A tryptophan in a surface loop, with a cysteine and two phenylalanines nearby, marks the site that a nanobody addresses here on the target, arsenate reductase from Flammeovirga. All structures and outcomes are computed, and none has been checked by experiment.

Target sequence: MSLSITKRPVILYDSSCPKQSKFAKDVNLKIADLREIEVNACPISERLLVGILEKMRVKPSSVLINEKSPWYRCFSDDFNEMNDVVLVRTLVDFPSLLKTPIVILDEQVFVDPKEEYLPVEELAY

Starting nanobody: DVQLQASGGGSVQAGGSLRLSCVASQNISDFEFMGWYRQVPGSQRERVALISDDDTMVAGSVEGRFTISRDNAKNSIYLQMNNLKPEDSAVYYCRASGKGKYWGQGTQVTVSS

This is the structural model for those sequences.
């Protein structure tokens, strides 16, 4: 169950960023039944974040952490000491620290991908 | 040698309000970040609200209920806590960071139902 993040494709994105909004629209046109989650509008599910971490098989904070956030330096000293429970709670409480967009497709997690690298052309047929 | 003095904790019924204060012994504009953390026994301290210059960020769990602010003339930051819930009960700490990292003494907040 925890290894199956979702049966539907998901995109997590920040709608305040015009580039991410455009990306989400472009991906929506190519992926049927895409679930869109705007990360600043509603709390991100802890279960979803746990599933993402498990699929990535590693706990490198730099992979999921938005190092471009003006707040990153406030957290950077602590990330190496955070266990998974604290990291998940931190990202739920401070979603701007989550690197976005994230696409979840076919039980694979793509962090900040380029559209052309998503395995979506098979769905166009 | 920076000293931070937190105050304003106390007991309040659910739905009530409290305002925490943290006074620094030096000019707070010298710090890169200041903020409020809280700790329940047996857990790590968790961030509640952060401030850098005039920009603020609060934890999603307290968004819409807690507000962080600062007054440079008084070398102080504040945490206005509204619509308090029993799960907000904790020891609250202020922190300042820049070239060094400094913690204030804790102030207890207890919210009864």
């Amino acid at each position: 169950m925890s290894l199956s993040i979702t049966k539907r494709p998901v995109i997590l994105y920040d709608s305040s960023c015009p580039k991410q909004s455009k990306f989400a629209k472009d991906v929506n046109l190519k992926i049927a039944d895409l679930r869109e989650i705007e990360v600043n509008a509603c709390p991100i599910s802890e279960r979803l974040l746990v599933g993402i971490l498990e699929k990535m098989r590693v706990k490198p904070s730099s992979v999921l952490i938005n190092e471009k956030s003006p707040w990153y330096r406030c957290f950077s000293d602590d990330f190496n000491e955070m266990n998974d429970v604290v990291l998940v709670r931190t990202l739920v409480d401070f979603p701007s620290l989550l690197k976005t967009p994230i696409v979840i497709l076919d039980e694979q997690v793509f962090v900040d991908p380029k559209e052309e690298y998503l395995p979506v052309e098979e769905l166009a047929y | 040698d920076v000293q931070l003095q937190a105050s304003g904790g106390g007991s309040v019924q659910a739905g009530g309000s409290l305002r925490l204060s943290c006074v620094a012994s030096q000019n707070i504009s010298d710090f890169e970040f200041m903020g409020w953390y809280r700790q329940v026994p047996g857990s790590q301290r968790e961030r509640v609200a952060l401030i850098s210059d005039d920009d603020t960020m609060v934890a999603g769990s307290v968004e819409g209920r807690f507000t962080i602010s600062r007054d440079n003339a008084k070398n102080s930051i504040y945490l206005q806590m509204n619509n308090l819930k029993p799960e907000d009960s904790a020891v609250y700490y202020c922190r300042a960071s820049g070239k060094g990292k400094y913690w204030g003494q804790g102030t207890q907040v207890t919210v009864s139902s």

Numbering runs sequentially along each chain and follows no antibody scheme. Every substitution is made in the binder, and each variant is compared with the template, the best design up to that point.

## Variant 1: Phe33His

Phe33, in CDR1, rests against the target's Trp71, Arg73 and Cys74. The predicted verdict on Phe33His is reduced binding. Histidine retains only the Cys74 contact, and its smaller, more polar ring probably covers this surface less well.

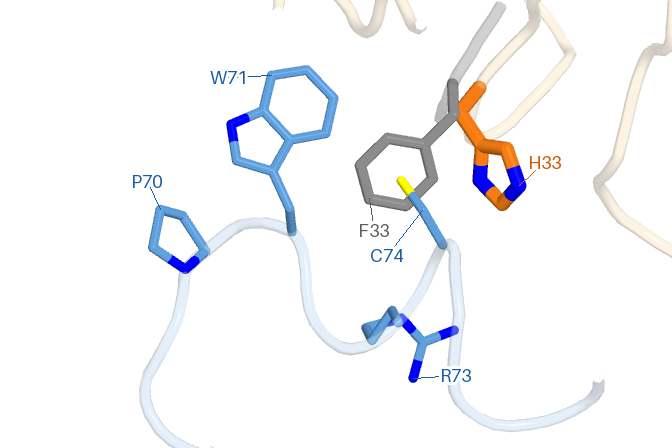
Phe33His beside Trp71, Arg73 and Cys74, with the old side chain gray, the new one orange and target residues blue. Here and below, any dashes link polar atoms that lie close in one sampled model; some don't hold up in repeat predictions, and the text doesn't count them.

## Variant 2: Thr56Ile and Lys101Ala

Thr56, in CDR2, grazes the target's Trp71, while Lys101, in CDR3, forms a salt bridge with its Asp77. Thr56Ile with Lys101Ala is expected to lower affinity sharply. No reliable complex emerges. Alanine cannot supply the bridging charge, a plausible cause, though neither substitution is tested alone.

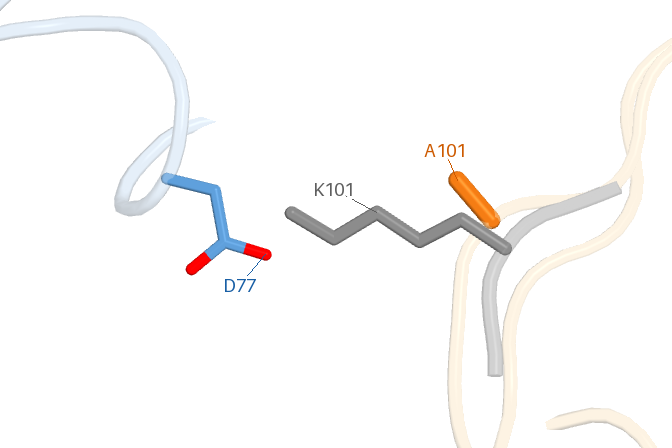
Lys101Ala near Asp77, laid onto the template's pose.

## Variant 3: Phe33Lys and Ser52Met

Phe33 and the CDR2 residue Ser52 both touch the target's Trp71. Engineered into the template, Phe33Lys and Ser52Met greatly loosen predicted binding. The binder finds no dependable placement, perhaps because lysine replaces a ring with a positive charge near the target's Arg73.

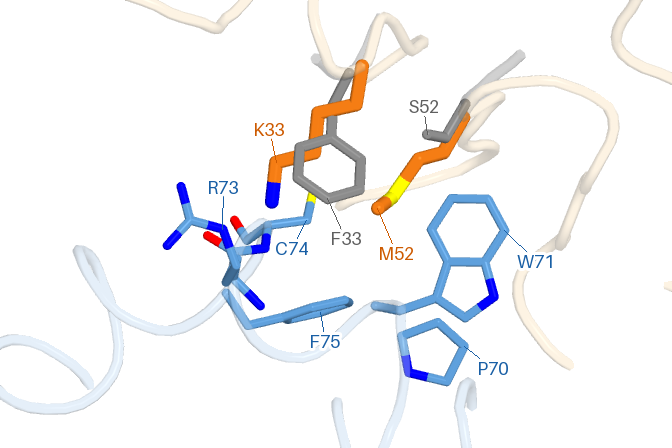
Phe33Lys and Ser52Met near Trp71 and Arg73, laid onto the template's pose.

## Variant 4: Glu32Arg and Phe33Trp

Glu32, in CDR1, pairs with the target's Arg73, which Phe33 also contacts. The Glu32Arg, Phe33Trp form is modelled to grip the target far less tightly. Its position is uncertain. Charge reversal could turn attraction into repulsion, and the larger ring could add crowding.

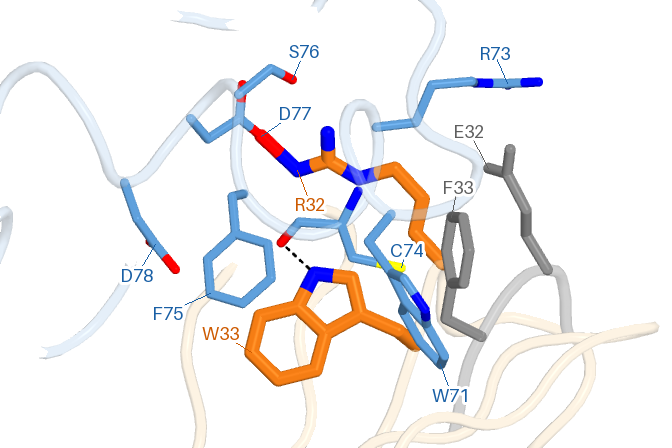
Glu32Arg and Phe33Trp near Trp71, Arg73 and Cys74.

## Variant 5: Val58Ser

Here Val58Ser is examined, at a CDR2 position that only brushes the target's Asp93 and Phe94. Predicted binding is essentially unaffected. Serine makes the same marginal contacts, suggesting that this side chain contributes little.

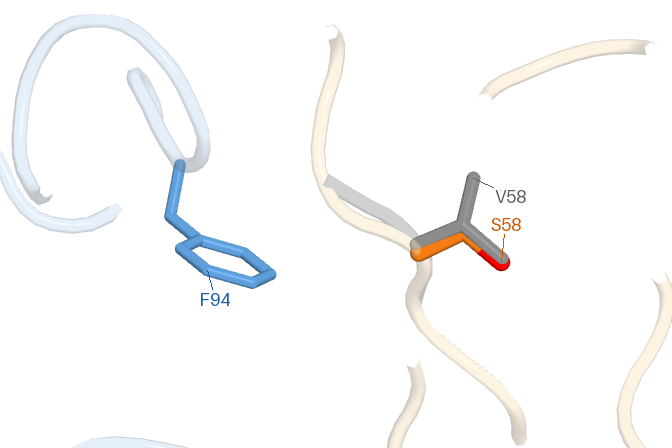
Val58Ser near Phe94.

## Variant 6: Ser52Met

Ser52Met lengthens a side chain whose only target partner is Trp71. The computed direction of binding is upward, and this variant becomes the template.

Methionine reaches Pro70 and Arg73 as well as Trp71. Its flexible, nonpolar chain presumably covers enough surface to offset the accompanying losses: the binder's Glu32 gives up its salt bridge, and Phe33 leaves Trp71 and Arg73. The result also casts suspicion on Phe33Lys in variant 3.

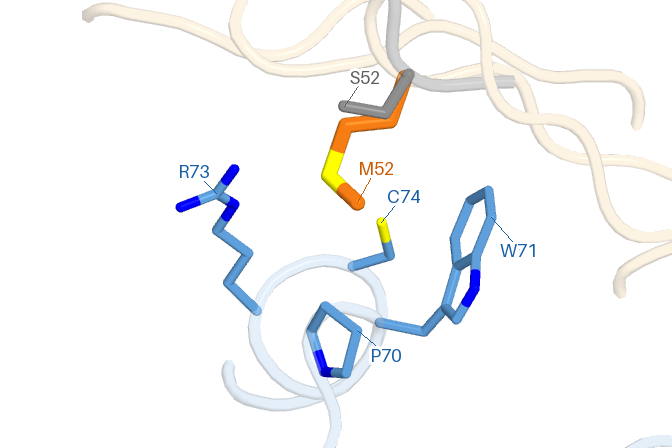
Ser52Met beside Pro70, Trp71 and Arg73.

## Variant 7: Met52Lys and Met57Tyr

In CDR2, Met52 covers the target's Pro70, Trp71 and Arg73, and Met57 lies against its Trp71, Phe75 and Phe94. The predicted verdict on Met52Lys with Met57Tyr is much reduced binding.

The binder shifts. Lys52 meets Trp71 and Cys74, while Tyr57 keeps Phe94 but exchanges Trp71 and Phe75 for a hydrogen bond to Asp93. The binder's framework Arg47 leaves the Cys74 backbone for Thr90 and Asp93. The new polar contacts apparently cannot compensate for the disturbed packing.

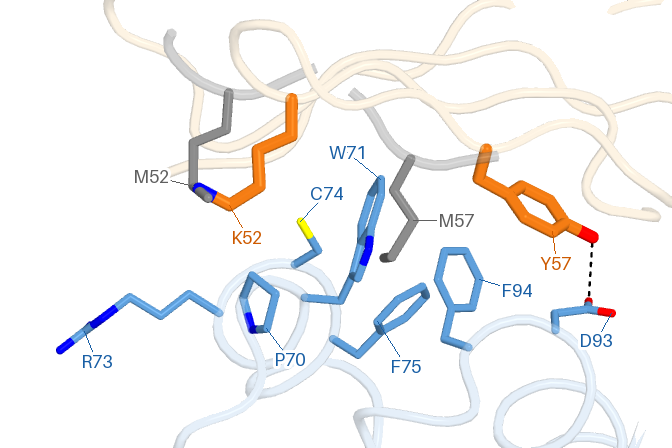
Met52Lys and Met57Tyr near Trp71, Phe75, Asp93 and Phe94.

## Variant 8: Phe33His and Met52Lys

Phe33 now touches only the target's Cys74, while Met52 spans Pro70, Trp71 and Arg73. Phe33His with Met52Lys is expected to lower affinity.

His33 keeps Cys74. Lys52 contacts Pro70 and Trp71 and hydrogen-bonds to the Pro70 backbone, and the binder's Arg95 gains a salt bridge with Asp77. Because histidine is already unfavorable in variant 1, the decline cannot be pinned on lysine.

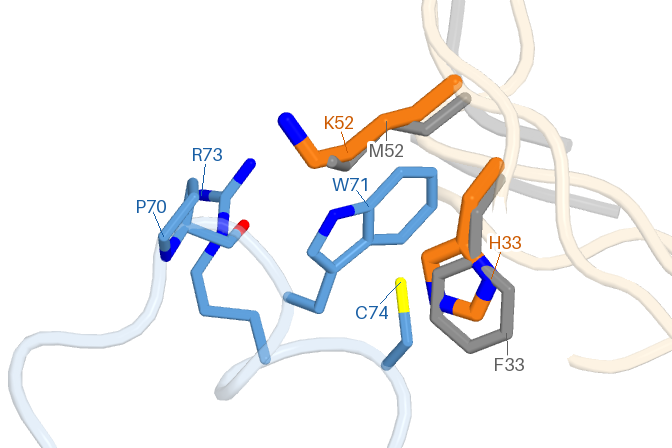
Phe33His and Met52Lys near Pro70, Trp71 and Cys74.

## Variant 9: Met57Leu

Met57 sits among the target's Trp71, Phe75 and Phe94. Introduced into the template, Met57Leu preserves predicted binding. Leucine loses Phe75 but holds the other two rings, which seems to suffice. The template retains methionine.

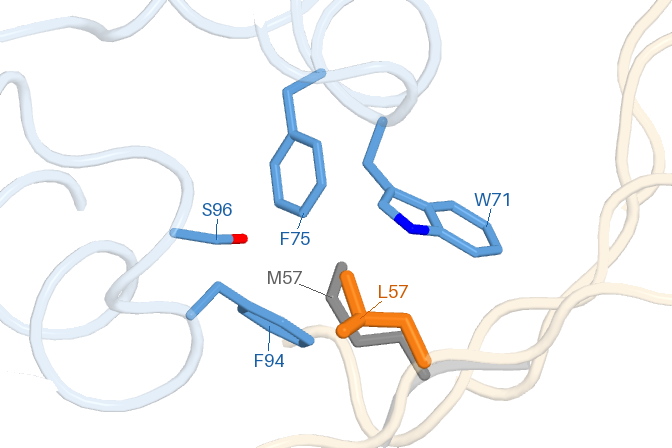
Met57Leu among Trp71, Phe75 and Phe94.

## Variant 10: Leu50Trp

Leu50, in CDR2, nestles against the target's Trp71, Cys74 and Phe75. The Leu50Trp form is predicted to grip far less tightly. No credible arrangement is found, most likely because the indole is too bulky for the space leucine occupies.

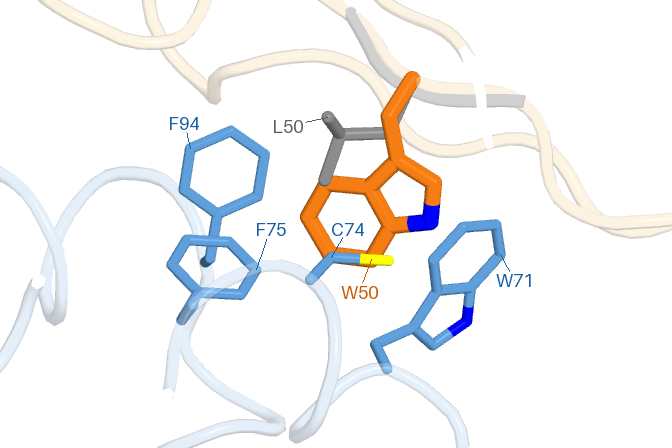
Leu50Trp near Trp71, Cys74 and Phe75, laid onto the template's pose.

## Variant 11: Val58Ser

Val58Ser is examined again, now alongside Met52, with valine still skimming the target's Asp93 and Phe94. Modelled binding is unaffected. Serine's contacts are equally faint, consistent with a peripheral position.

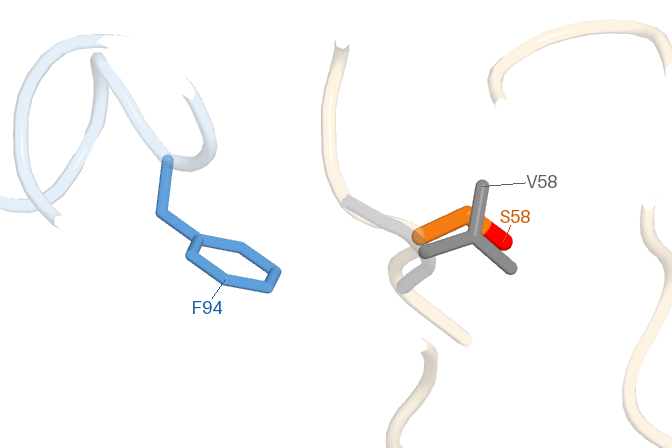
Val58Ser beside Phe94.

## Variant 12: Met52Leu

Met52Leu places a branched side chain where methionine contacts the target's Pro70, Trp71 and Arg73. Computed binding moves in neither direction, and methionine stays. Leucine settles on Trp71 and Cys74, while the binder's Glu32 and Asp53 form salt bridges with Arg73. These may balance leucine's shorter reach.

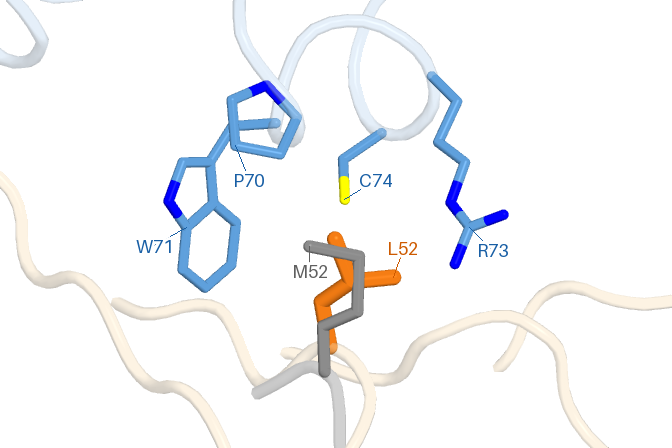
Met52Leu near Trp71, Arg73 and Cys74.

## Variant 13: Ser29Tyr and Met52Gly

Ser29, in CDR1, has no consistent target partner, whereas Met52 lies across Pro70, Trp71 and Arg73. The predicted verdict on Ser29Tyr with Met52Gly is greatly reduced binding. The complex is poorly defined. Glycine removes the side-chain packing and may loosen CDR2, although tyrosine could share the blame.

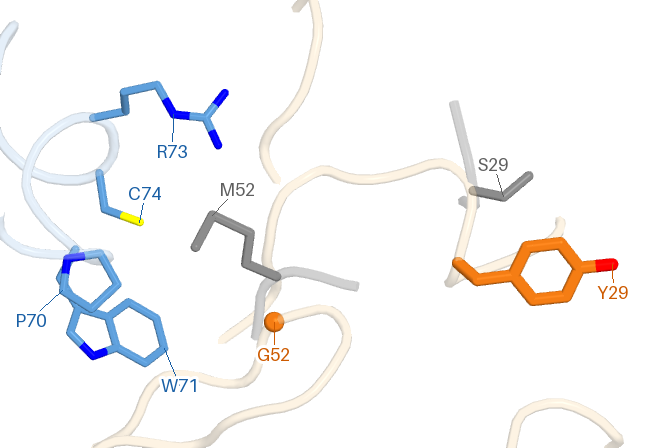
Ser29Tyr and Met52Gly, with Pro70, Trp71 and Arg73.

## Variant 14: Leu50Tyr and Asp55Val

Leu50 contacts the target's Trp71, Cys74 and Phe75, and Asp55, also in CDR2, leans on Trp71. Leu50Tyr with Asp55Val is expected to lower affinity substantially. No trustworthy pose results. The resemblance to Leu50Trp suggests crowding by a ring at position 50, with valine's part unresolved.

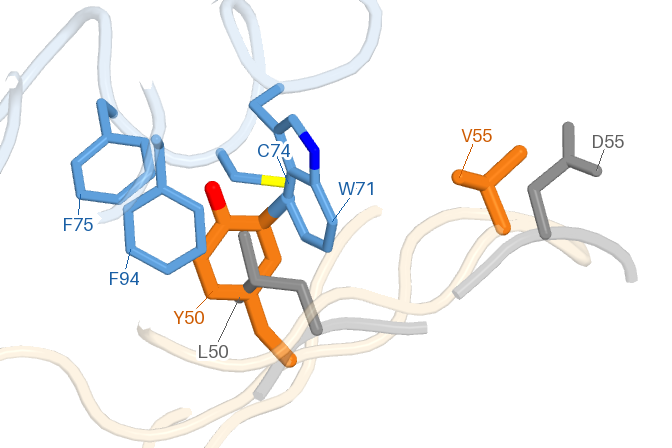
Leu50Tyr and Asp55Val near Trp71, Cys74 and Phe75.

## Variant 15: Thr56Phe and Met57Glu

Thr56 lies at the edge of the target's Trp71, and Met57 contacts Trp71, Phe75 and Phe94. Built into the template, Thr56Phe and Met57Glu severely loosen predicted binding. The binder cannot be placed with confidence. Burying a carboxylate among aromatic rings, close to the target's Asp93, is probably costly, and the added phenylalanine may also interfere.

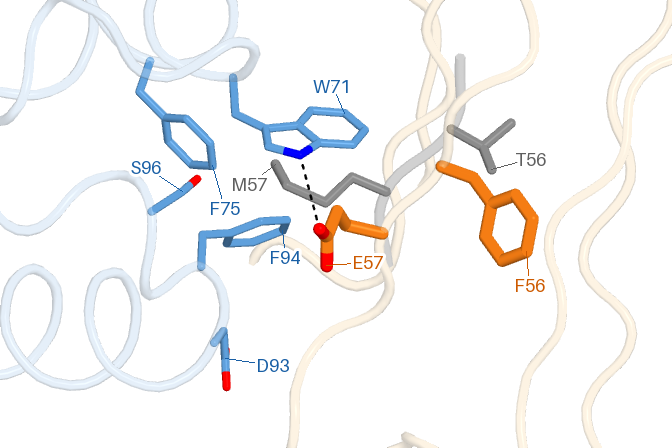
Thr56Phe and Met57Glu near Trp71, Phe75, Asp93 and Phe94.

## Variant 16: Thr56Val and Ala59Asn

Thr56 touches the target's Trp71 only lightly, while Ala59, in CDR2, fits against Asp93 and Phe94. The Thr56Val, Ala59Asn form is modelled to grip much less tightly.

Val56 remains marginal, but Asn59 loses Phe94 and scarcely reaches Asp93. The binder shifts, its Arg47 again abandoning the Cys74 backbone and its Gln44 leaving Val86. Asparagine may be too large or polar for alanine's place, though it is not tested alone.

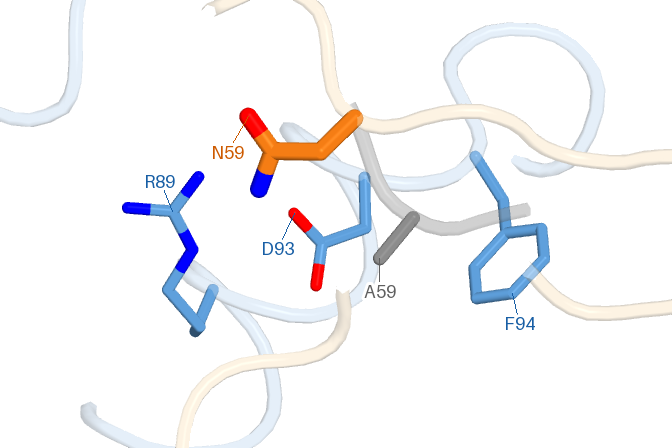
Ala59Asn near Arg89, Asp93 and Phe94.

## Variant 17: Leu50Ile and Met57Leu

Here Leu50Ile and Met57Leu are examined together. Both original residues contact the target's Trp71 and Phe75, with Leu50 also meeting Cys74 and Met57 meeting Phe94. Predicted binding is enhanced, and the pair enters the template.

Ile50 keeps all three partners, and Leu57 holds Trp71 and Phe94. The binder's Glu32 recovers its salt bridge with Arg73, and its framework Tyr37 gains a hydrogen bond to Asp78, against which Arg47 packs less. Since Met57Leu alone is neutral, the gain probably arises from isoleucine or the combination, perhaps through a subtle reseating of the interface.

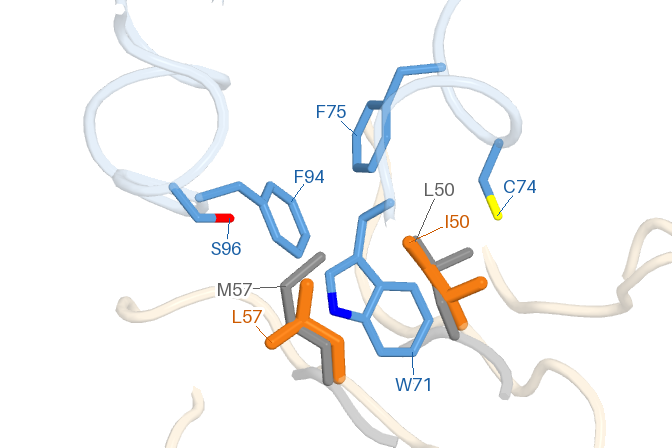
Leu50Ile and Met57Leu among Trp71, Cys74, Phe75 and Phe94.

## Variant 18: Asp55Ser

Asp55Ser removes a charge from a residue resting on the target's Trp71. Computed binding stays level, and the template keeps aspartate. Serine maintains the contact, so the carboxylate appears dispensable.

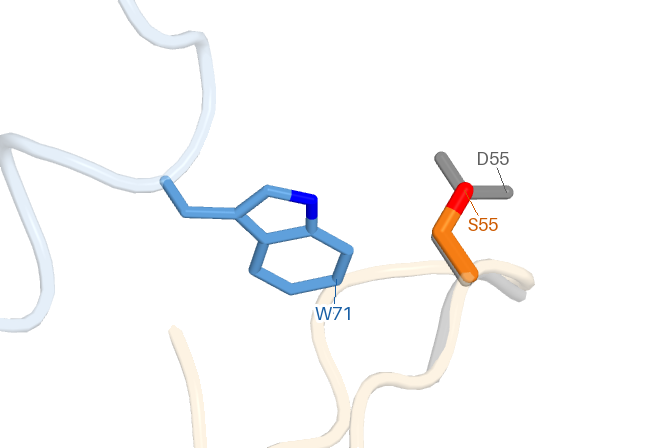
Asp55Ser beside Trp71.

## Variant 19: Met52Arg and Leu57Pro

Met52 now contacts the target's Trp71 and Cys74, and Leu57 its Trp71 and Phe94. The predicted verdict on Met52Arg with Leu57Pro is unchanged binding, so neither is retained.

Both new residues keep these partners, and Arg52 adds a hydrogen bond to the Pro70 backbone. The binder's Arg47 gains a salt bridge with Asp93, while Tyr37 loses Asp78. With the nonpolar contacts preserved, the polar exchanges may roughly cancel.

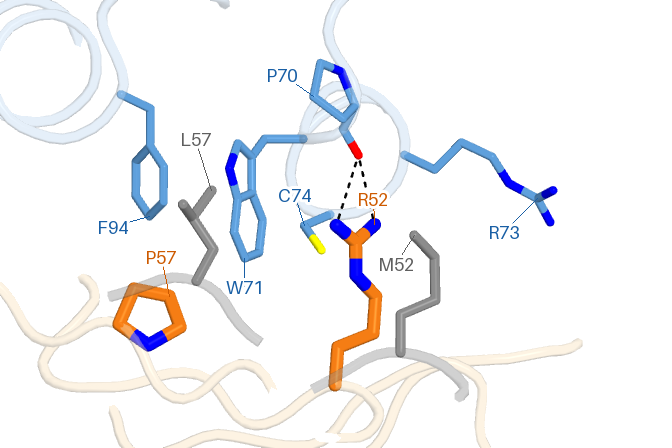
Met52Arg and Leu57Pro near Pro70, Trp71, Cys74 and Phe94.

## What the predictions favor

The best design is variant 17, carrying Leu50Ile, Ser52Met and Met57Leu. Its interface is confidently modelled, and its predicted binding far exceeds that of the starting nanobody.

Final sequence: DVQLQASGGGSVQAGGSLRLSCVASQNISDFEFMGWYRQVPGSQRERVAIIMDDDTLVAGSVEGRFTISRDNAKNSIYLQMNNLKPEDSAVYYCRASGKGKYWGQGTQVTVSS

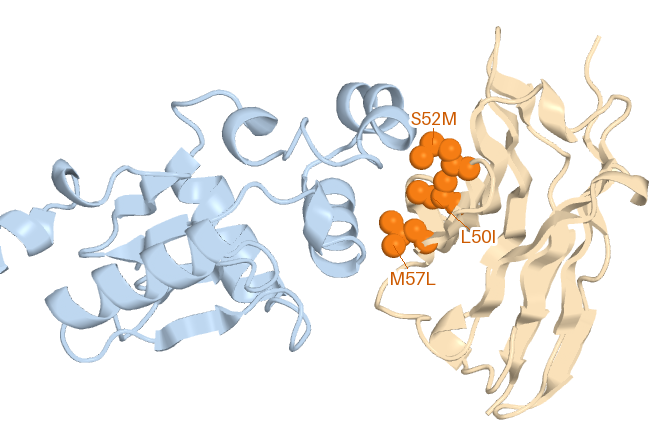
The final complex, with the target pale blue, the binder pale orange and the side chains that differ from the start as orange spheres.

The predictions favor covering the target's Trp71, Cys74, Phe75 and Phe94 with moderately sized, nonpolar side chains from CDR2. Binder position 50 suits isoleucine or leucine. Position 52 benefits from more reach than serine offers, with methionine and leucine comparable and arginine tolerated alongside Pro57. Position 57 accepts methionine or leucine. Phe33 and the small Ala59 are best retained, whereas positions 55 and 58 tolerate serine.

Around this core, the binder's Glu32 pairs with Arg73, Glu46 with Arg89, Arg47 and Arg95 with Asp78, and Lys101 with Asp77. Its Tyr37 hydrogen-bonds to Asp78, Gln44 to Glu81 and Asn83, and Gly60 and Ser61 to Asp93. Most of these polar contacts are never varied, so their individual worth is unknown.

The clearest choices to avoid are tryptophan at position 50 and histidine at 33. On the weaker evidence of paired substitutions, the predictions also disfavor tyrosine at 50, lysine at 33, glycine at 52, glutamate or tyrosine at 57, asparagine at 59, and reversing or removing the charges that face the target's Arg73 and Asp77.